Mutating a minibinder against a bacterial purine nucleoside phosphorylase

The target was the bacterial DeoD-type purine nucleoside phosphorylase.

Target sequence: MATPHINAKKGDIAKVVLMPGDPLRAKFIADTFLEDVVQFNDVRNMFGYTGTYKGKKVSVMGSGMGMPSIGIYSYELYTEYDVEAIIRIGSAGSYSEKANVYDVVLADSVYSESSFAKVAFNYDEDVLKPSLELNNLLKEKASALGYPVIEGRIHSSDVFYRDSGKTWENIRDEHDVLCVEMESFALFANANKLDKKAACILTISDSFVTQEATSAEERQVSFTKMMEIALDAAIEV

Starting minibinder: HHHHHHHDNDEEYAALLQELNRLLDEMESLKFRMQFYQFNGGGDGDDDSLTDEEFEELKDEYQEVYEAAEEAMLKLQ

The two are predicted to dock like this:
């Protein structure tokens, strides 16, 4: 039976789902990397696709922007579609000289000011962790491909525009975070509550530290590296 | 009960899809650069920050990229 936000049947969705934020990125990923693709969702334009990669079933679906959106979709995937693991894939802005433009970052924890975990599950913690097993698999595949990854804490923010007097340097230094995105804290909260697996792998598309001009071509190279790591890990879950 | 990924003119479709992805990626990069301007107080007293003129150029570029992405998406329908 379909859920309110996903119009699919059990069996239409793989046990592992890659989640970009933008549903059009999900379409691109499915058409570029997967074979024998079938679309399973278009409700609210949150496109989802199932296909095969190296002969193994994999799904990709947009999460939308922000904690509420990924919170809804990941919860429904985990609880109603037998999904065991979700790998968030995305881009981030760097706060740190440790994470340079074009680097691939693997989150080893996520910090957030968000009330999501408190409201949803009465969790008081502002730092949550991914699946250790899934992260170890991602690192193994990165090593096998010869693609370096930077491990560290990421900042998952409810807020894109700030005028609170805190700077990005304050956030970096107080919380020891490498970069910022907007979804992983809710994903990890859901996964931890539901005894499921989650991870987050990101490309650094821009840096607050260096403010350097960036190349679309080099960002696409980084995106492809991130995708190969994520897909090689996904087929072994 | 057929669930097929069907493409008319696979080479043209693939090229358009690649272009759409490039434009979406560019929009994400431009958003981060504009966030930096907002986060650093819009050029007031910081030699390393974007000027107001540079920020306006980013907004114009974002609008151009957005319009191109919208056109590409309509062609992929």
């Amino acid at each position: 039976m379909a859920t309110p936000h996903i119009n699919a049947k059990k069996g239409d969705i793989a046990k592992v789902v890659l989640m970009p934020g933008d549903p059009l990125r999900a379409k691109f990923i499915a058409d570029t990397f997967l074979e024998d693709v079938v679309q399973f969702n278009d409700v609210r334009n949150m496109f989802g696709y199932t296909g095969t990669y190296k002969g193994k079933k994999v799904s990709v679906m947009g999460s939308g922007m922000g904690m509420p959106s990924i919170g809804i979709y990941s919860y429904e995937l985990y609880t109603e579609y037998d999904v065991e693991a979700i790998i968030r894939i995305g881009s981030a802005g760097s706060y740190s000289e440790k994470a340079n433009v074009y680097d691939v970052v693997l989150a080893d924890s996520v910090y957030s000011e968000s009330s999501f975990a408190k409201v949803a599950f009465n969790y008081d913690e502002d730092v949550l962790k991914p699946s250790l097993e899934l992260n170890n698999l991602l690192k193994e595949k990165a090593s096998a491909l010869g693609y370096p990854v930077i491990e560290g804490r990421i900042h998952s923010s409810d807020v894109f525009y700030r005028d609170s007097g805190k700077t990005w340097e304050n956030i970096r230094d107080e919380h020891d975070v490498l970069c910022v995105e907007m979804e992983s804290f809710a994903l990890f909260a859901n996964a931890n509550k539901l005894d499921k697996k989650a991870a987050c792998i990101l490309t650094i598309s821009d840096s607050f530290v260096t403010q350097e001009a960036t190349s679309a071509e080099e960002r696409q190279v980084s995106f492809t590296k991130m995708m190969e790591i994520a897909l090689d890990a996904a087929i072994e879950v | 009960h057929h669930h097929h990924h069907h493409h008319d003119n696979d080479e043209e479709y693939a090229a358009l899809l690649q272009e759409l992805n490039r434009l979406l990626d560019e929009m994400e990069s431009l958003k981060f650069r504009m966030q930096f301007y907002q986060f650093n107080g819009g050029g007031d007293g910081d030699d390393d920050s974007l000027t107001d003129e540079e920020f306006e150029e980013l907004k114009d570029e974002y609008q151009e990229v957005y319009e191109a992405a919208e056109e590409a998406m309509l062609k992929l329908q």

All structures here were predicted, and each outcome came from comparing modelled interfaces, with nothing measured.

We began with H5P, N21L and F36R, all in the binder's first helix. His5 grazed the target's Asp31 and Val37. Asn21 hydrogen-bonded to the target's Arg25 and Gln220, while Phe36 rested on its Phe208 and Gln211. Predicted affinity fell, and the model could not place the binder reliably. Losing hydrogen bonds, losing an aromatic contact or introducing a helix-breaking proline could each have been responsible.

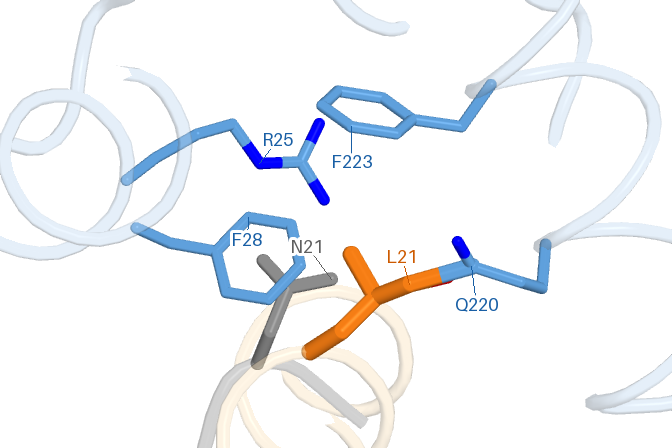
N21L is shown with the target's Arg25, Phe28, Gln220 and Phe223 in blue, the old side chain in gray and the new one in orange. The close-ups each come from a single predicted structure, whose polar contacts are dashed; a bond that most other predictions lack is treated as absent in the text.

Round two applied H4R to the starting design, where His4 only brushed the target's Val37. Predicted binding was unchanged. The arginine found no lasting partner, and the binder's Tyr13 lost its hydrogen bond to the target's Lys27 at no evident cost.

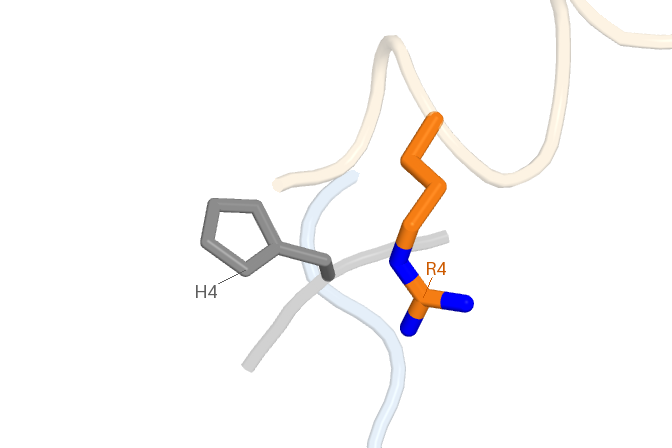
H4R is shown with the old binder overlaid on the new pose and no target residue near enough to draw.

Next came H5W, replacing the histidine that skimmed the target's Asp31 and Val37. Predicted affinity held steady. Tryptophan offered a broad surface for packing, but it never settled against the target.

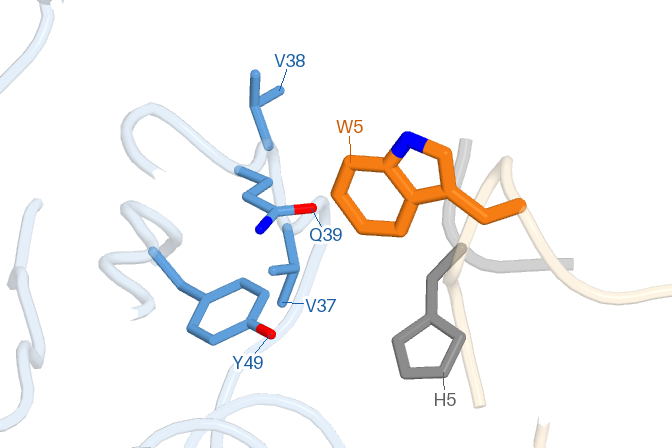
H5W is shown near the target's Val37, Val38, Gln39 and Tyr49, with the old binder overlaid on the new pose.

In round four, N21M removed the amide that bonded to the target's Arg25 and Gln220. Predicted affinity decreased. Methionine lay against the target's Arg25 and Phe28, as asparagine had, but made neither hydrogen bond. Packing alone was apparently not enough here.

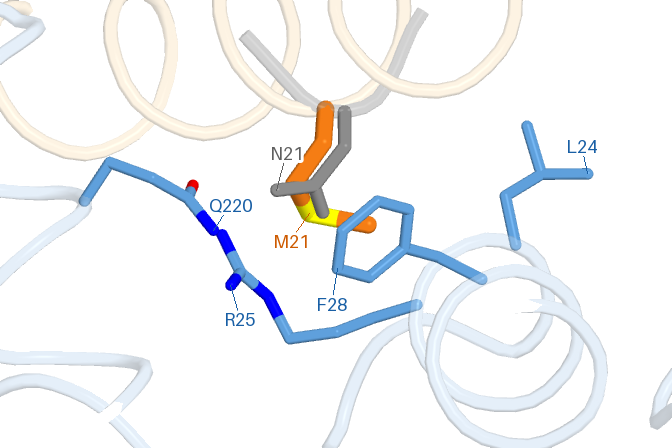
N21M is shown with the target's Leu24, Arg25, Phe28 and Gln220.

Round five combined L17K, L24Y and R33K. The binder's Leu17 lay against the target's Phe28 and Asp31, its Leu24 met the target's own Leu24, and its Arg33 just reached the target's Asp206. By the model, this variant was less likely to bind, and its position was uncertain. Putting charge and bulk into a hydrophobic patch was a plausible cause, though neither leucine was tested alone.

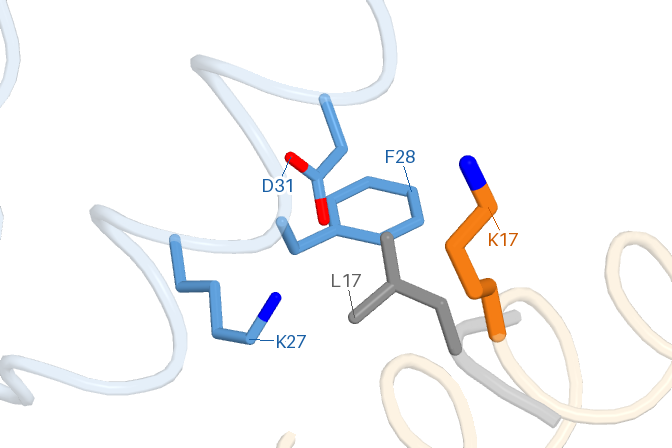
L17K is shown with the target's Lys27, Phe28 and Asp31.

H5Y then returned to the histidine at the fringe of the target's Asp31 and Val37. Predicted binding stayed about level. Like tryptophan, tyrosine made no persistent contact, suggesting that this end of the helix contributed little.

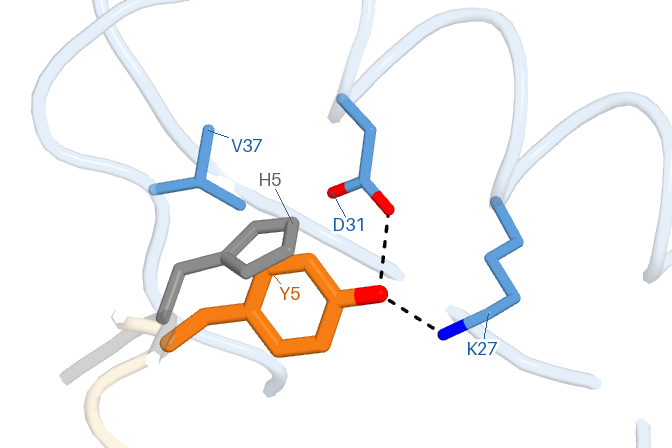
H5Y is shown with the target's Lys27, Asp31 and Val37.

Round seven brought D25P, F32L and F39Y. The binder's Asp25 formed salt bridges with the target's Arg25 and Arg219. Phe32 covered the target's strand from Ser91 to Gly93, and Phe39 nestled among target residues including Trp168, Ile171 and Phe208. Predicted affinity fell sharply, leaving no dependable model of the complex. A mid-helix proline that also erased salt bridges was an obvious suspect, but either phenylalanine replacement could have contributed.

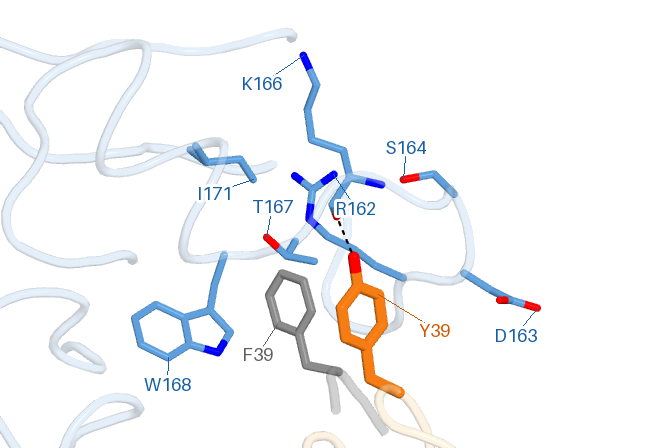
F39Y is shown with the target's Arg162, Asp163, Ser164, Lys166, Thr167, Trp168 and Ile171.

In round eight, M73A shortened a methionine on the binder's second helix that touched the target's Leu24. Predicted binding improved, and this variant replaced the starting design as the running best. Alanine still touched the same leucine, so the contacts offered no clear explanation. Perhaps the smaller side chain let the surfaces fit more comfortably.

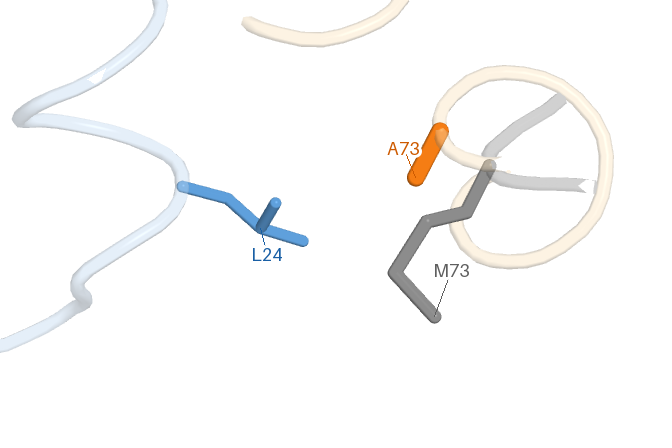
M73A is shown with the target's Leu24.

On that background came L24H, S29G and F32I. The binder's Leu24 leaned on the target's Leu24 and Arg25, Ser29 hydrogen-bonded to the target's Asp206, and Phe32 lay over the target's Ser91 to Gly93. Predicted binding was greatly reduced, and no trustworthy pose emerged. Glycine tends to loosen helices, histidine is more polar than leucine, and isoleucine lacks a flat ring, but their effects could not be separated.

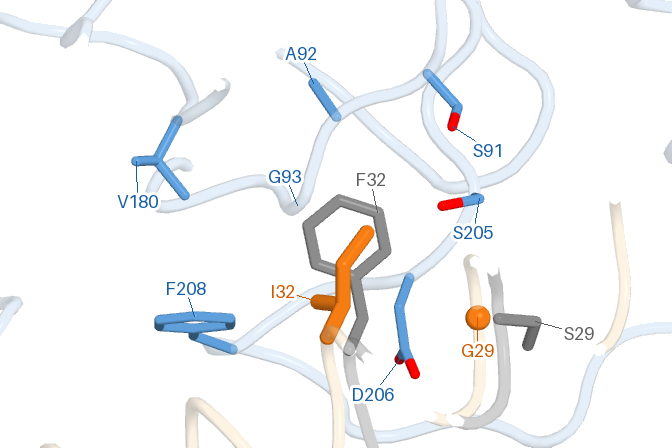
F32I and S29G are shown with the target's Ser91, Ala92, Gly93, Val180, Ser205, Asp206 and Phe208.

Round ten tried N21K, at the asparagine bonded to the target's Arg25 and Gln220. Predicted affinity dropped. Lysine kept a bond to Gln220 and packed on the target's Phe28 and Phe223, but it brought a positive charge close to Arg25. Repulsion was a likely cost in this pose. The binder's Asp25 also lost its salt bridge to the target's Arg219.

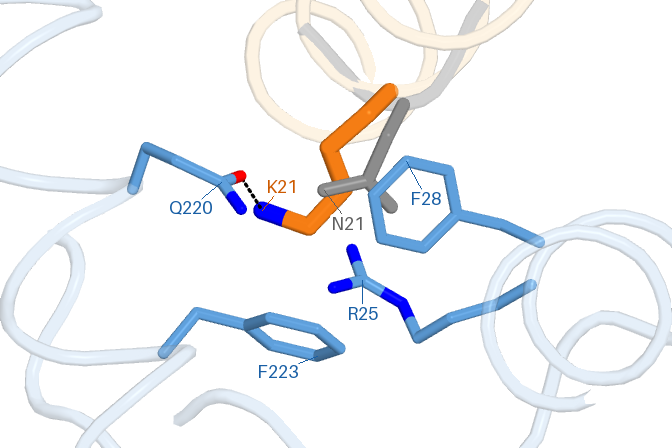
N21K is shown with the target's Arg25, Phe28, Gln220 and Phe223.

One position along, R22P replaced an arginine in faint contact with the target's Ala216 and Gln220. The model rated the result less likely to bind. Proline packed against Gln220, while the binder's Gln18 lost its packing on the target's Phe28. Because proline cannot donate a backbone hydrogen bond, it may have strained the helix.

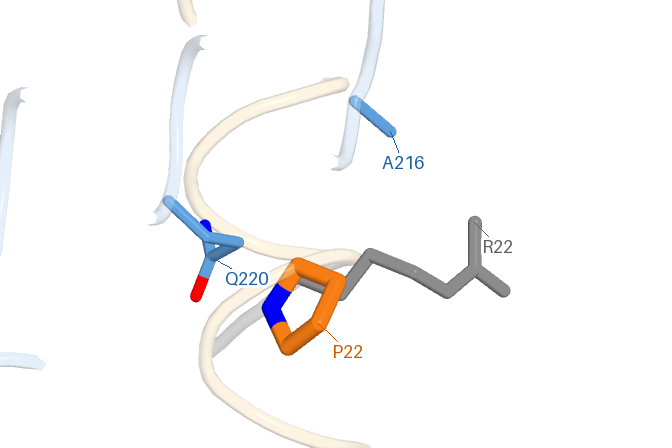
R22P is shown with the target's Ala216 and Gln220.

Round twelve made K31F, where the binder's lysine scarcely reached the target's Met65 and Phe160. Predicted affinity rose, giving a new running best. The ring packed against both residues and the target's Met182, and this nonpolar cluster probably suited it better than a charged chain. The binder's Glu28 also gained a salt bridge to the target's Arg25 and a hydrogen bond to its Ser91. The gain came despite lost contacts, including the bridge from the binder's Asp25 to the target's Arg219.

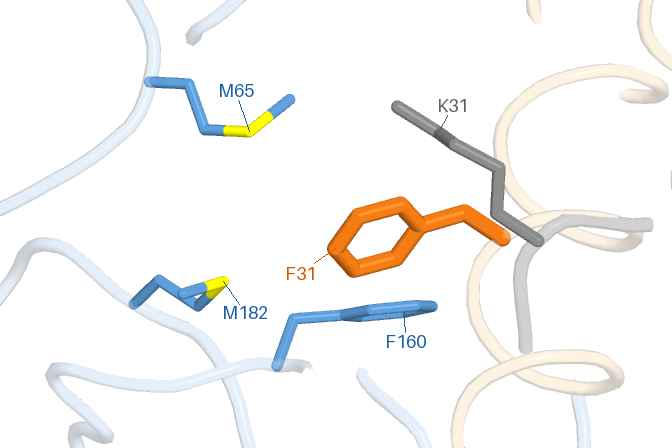
K31F is shown with the target's Met65, Phe160 and Met182.

Round thirteen added Q35M, Q38H and D48N. The binder's Gln35 lay against the target's Phe160 and Phe208, Gln38 touched the target's Phe160 and Tyr161, and Asp48, in a loop, had no regular partner. Predicted affinity increased, and all three mutations joined the running best.

Met35 kept its neighbours and also reached the target's Val180 and Met182, plausibly filling more of the hydrophobic pocket. His38 retained the aromatic contacts, and Asn48 made a hydrogen bond through its backbone to the target's Gln211. The binder's Phe39 also gained a backbone-to-backbone bond with the target's Trp168. No single mutation could be given the credit.

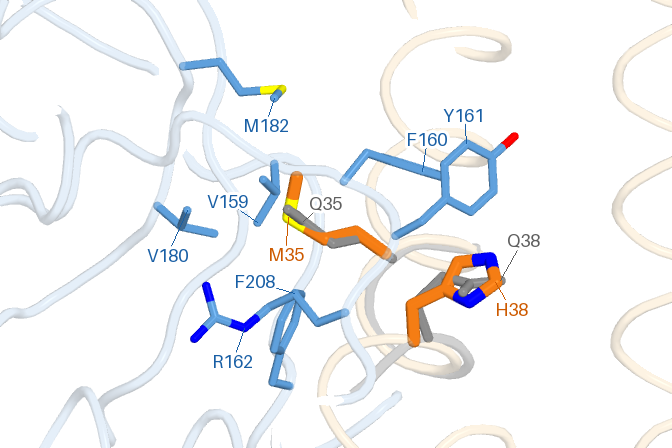
Q35M and Q38H are shown with the target's Val159, Phe160, Tyr161, Arg162, Val180, Met182 and Phe208.

Q77D altered the binder's C-terminal residue, which had no stable contact with the target. Predicted binding was essentially the same. Aspartate found no partner either, so the added charge seemed to go unused.

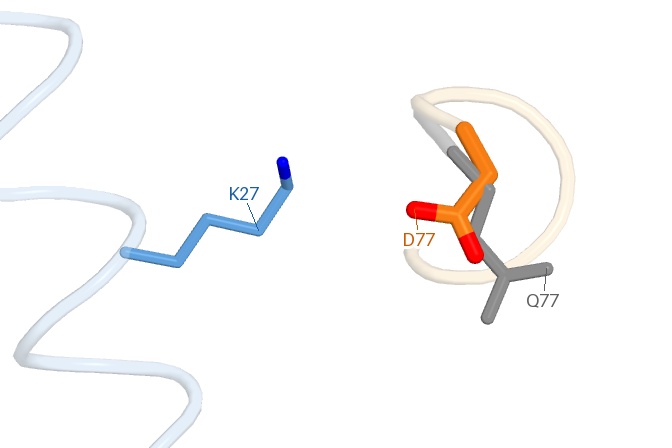
Q77D is shown with the target's Lys27.

In round fifteen, E28D shortened the binder's glutamate that paired with the target's Arg25 and Ser91. Predicted affinity neither rose nor fell. Aspartate preserved the salt bridge and hydrogen bond and also packed on Ser91. Either acid could apparently reach these partners.

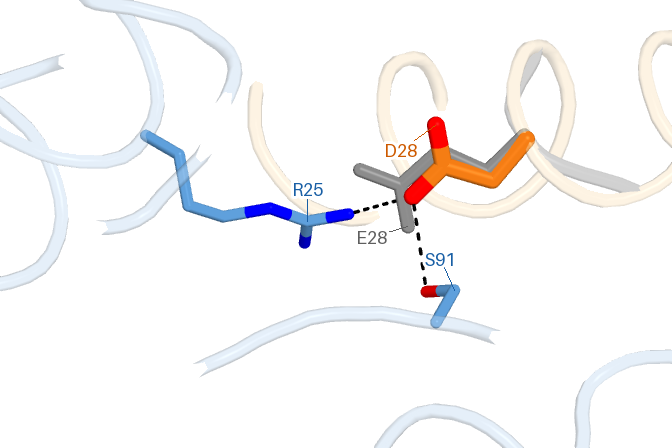
E28D is shown with the target's Arg25 and Ser91.

Round sixteen tried E28D again, now with S29V and F32H. Besides Glu28's bonds, this involved Ser29's hydrogen bond to the target's Asp206 and Phe32's packing on the target's Ser91 to Gly93 and Val180. Predicted binding was unchanged, and the running best stood.

Asp28 behaved as before, and Val29 packed on the target's Ser205 and Arg219. His32 still covered the strand and hydrogen-bonded to Ser205, while the binder's Arg33 formed a salt bridge with Asp206. A flat ring and new polar contacts may have offset the losses.

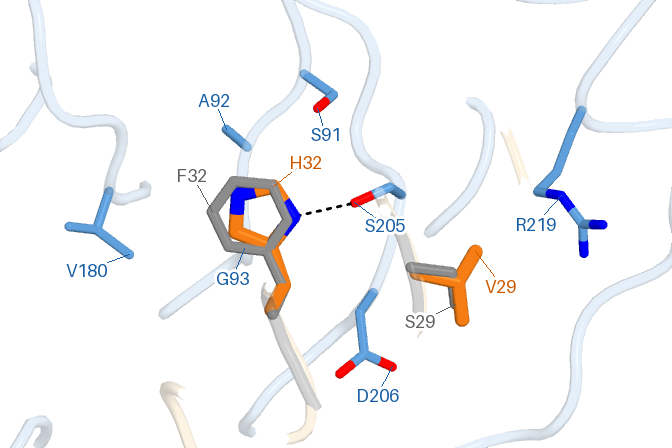
F32H and S29V are shown with the target's Ser91, Ala92, Gly93, Val180, Ser205, Asp206 and Arg219.

Round seventeen revisited N21K on the current running best, where Asn21 bonded to the target's Arg25 and rested on its Phe28. Predicted affinity was about the same. Lysine kept the Phe28 contact and bonded to the backbone of the target's Arg219 and Gln220. Finding those partners, without the earlier close approach to Arg25's charge, may explain why the same mutation fared differently here.

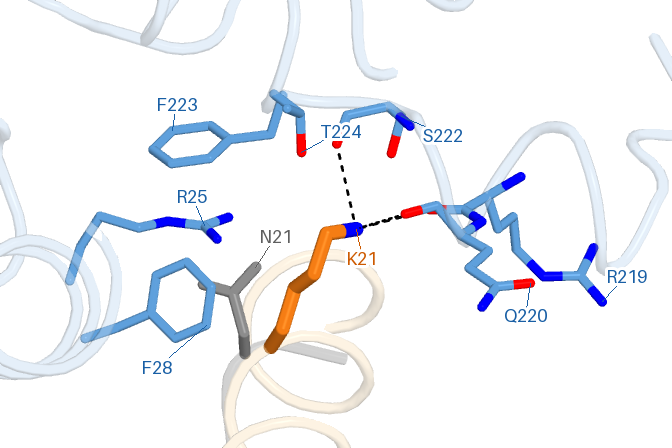
N21K is shown with the target's Arg25, Phe28, Arg219, Gln220, Ser222, Phe223 and Thr224.

In round eighteen, R33K replaced the binder's arginine that lay against the target's Asp206. Predicted binding showed no real change. Lysine formed a salt bridge with that aspartate, a reminder that a new contact need not bring a net gain.

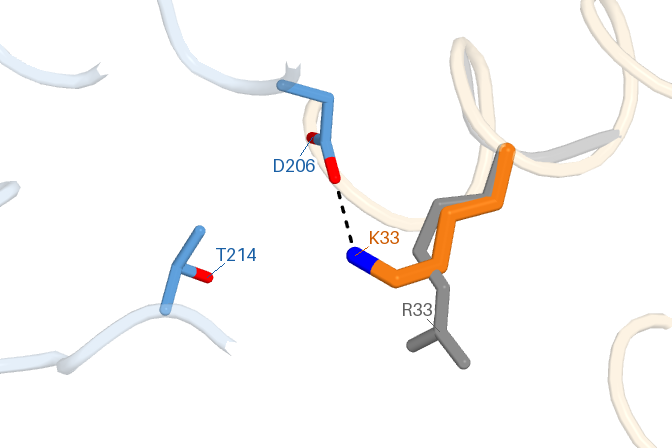
R33K is shown with the target's Asp206 and Thr214.

The overall best was therefore the design from round thirteen, carrying K31F, Q35M, Q38H, D48N and M73A. Its predicted affinity was far higher than the start's, and its interface was modelled with confidence.

Final minibinder: HHHHHHHDNDEEYAALLQELNRLLDEMESLFFRMMFYHFNGGGDGDDNSLTDEEFEELKDEYQEVYEAAEEAALKLQ

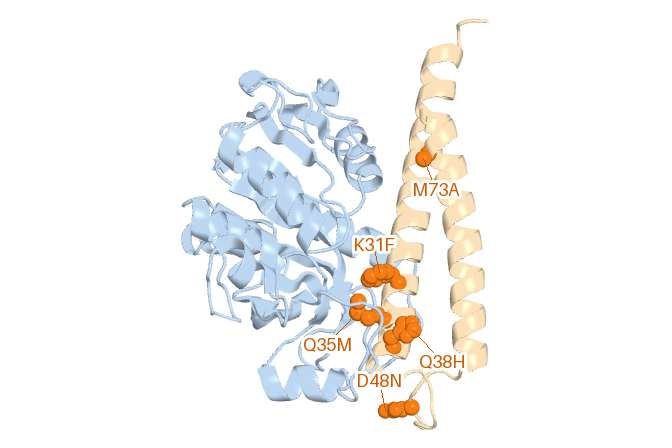
The final complex is shown with the target in pale blue, the binder in pale orange and the mutated side chains as orange spheres.

So what did this target want? The predictions favored a long helix presenting nonpolar side chains to the target's Met65, Phe160, Val180, Met182 and Phe208. The clearest evidence was for phenylalanine at binder position 31, with Met35 and His38 supported as part of a group. The interface also rested on a flat ring at 32 and on Phe36 and Phe39 near the target's Trp168 and Phe208, although these were never varied alone.

Earlier along the helix, the modelled interface used leucines at 17 and 24 against the target's Phe28 and Leu24. It paired acids at 25, 26 and 28 with the target's Arg25 and Arg219, and favored a hydrogen-bonding side chain at 21, most dependably asparagine. On the second helix, small alanine was preferred to methionine at 73.

The predictions argued against proline within the binding helix, a purely nonpolar residue at 21, and positive charge crowding the target's Arg25. Mutations near the binder's two ends, at 4, 5 and 77, offered no predicted benefit on their own.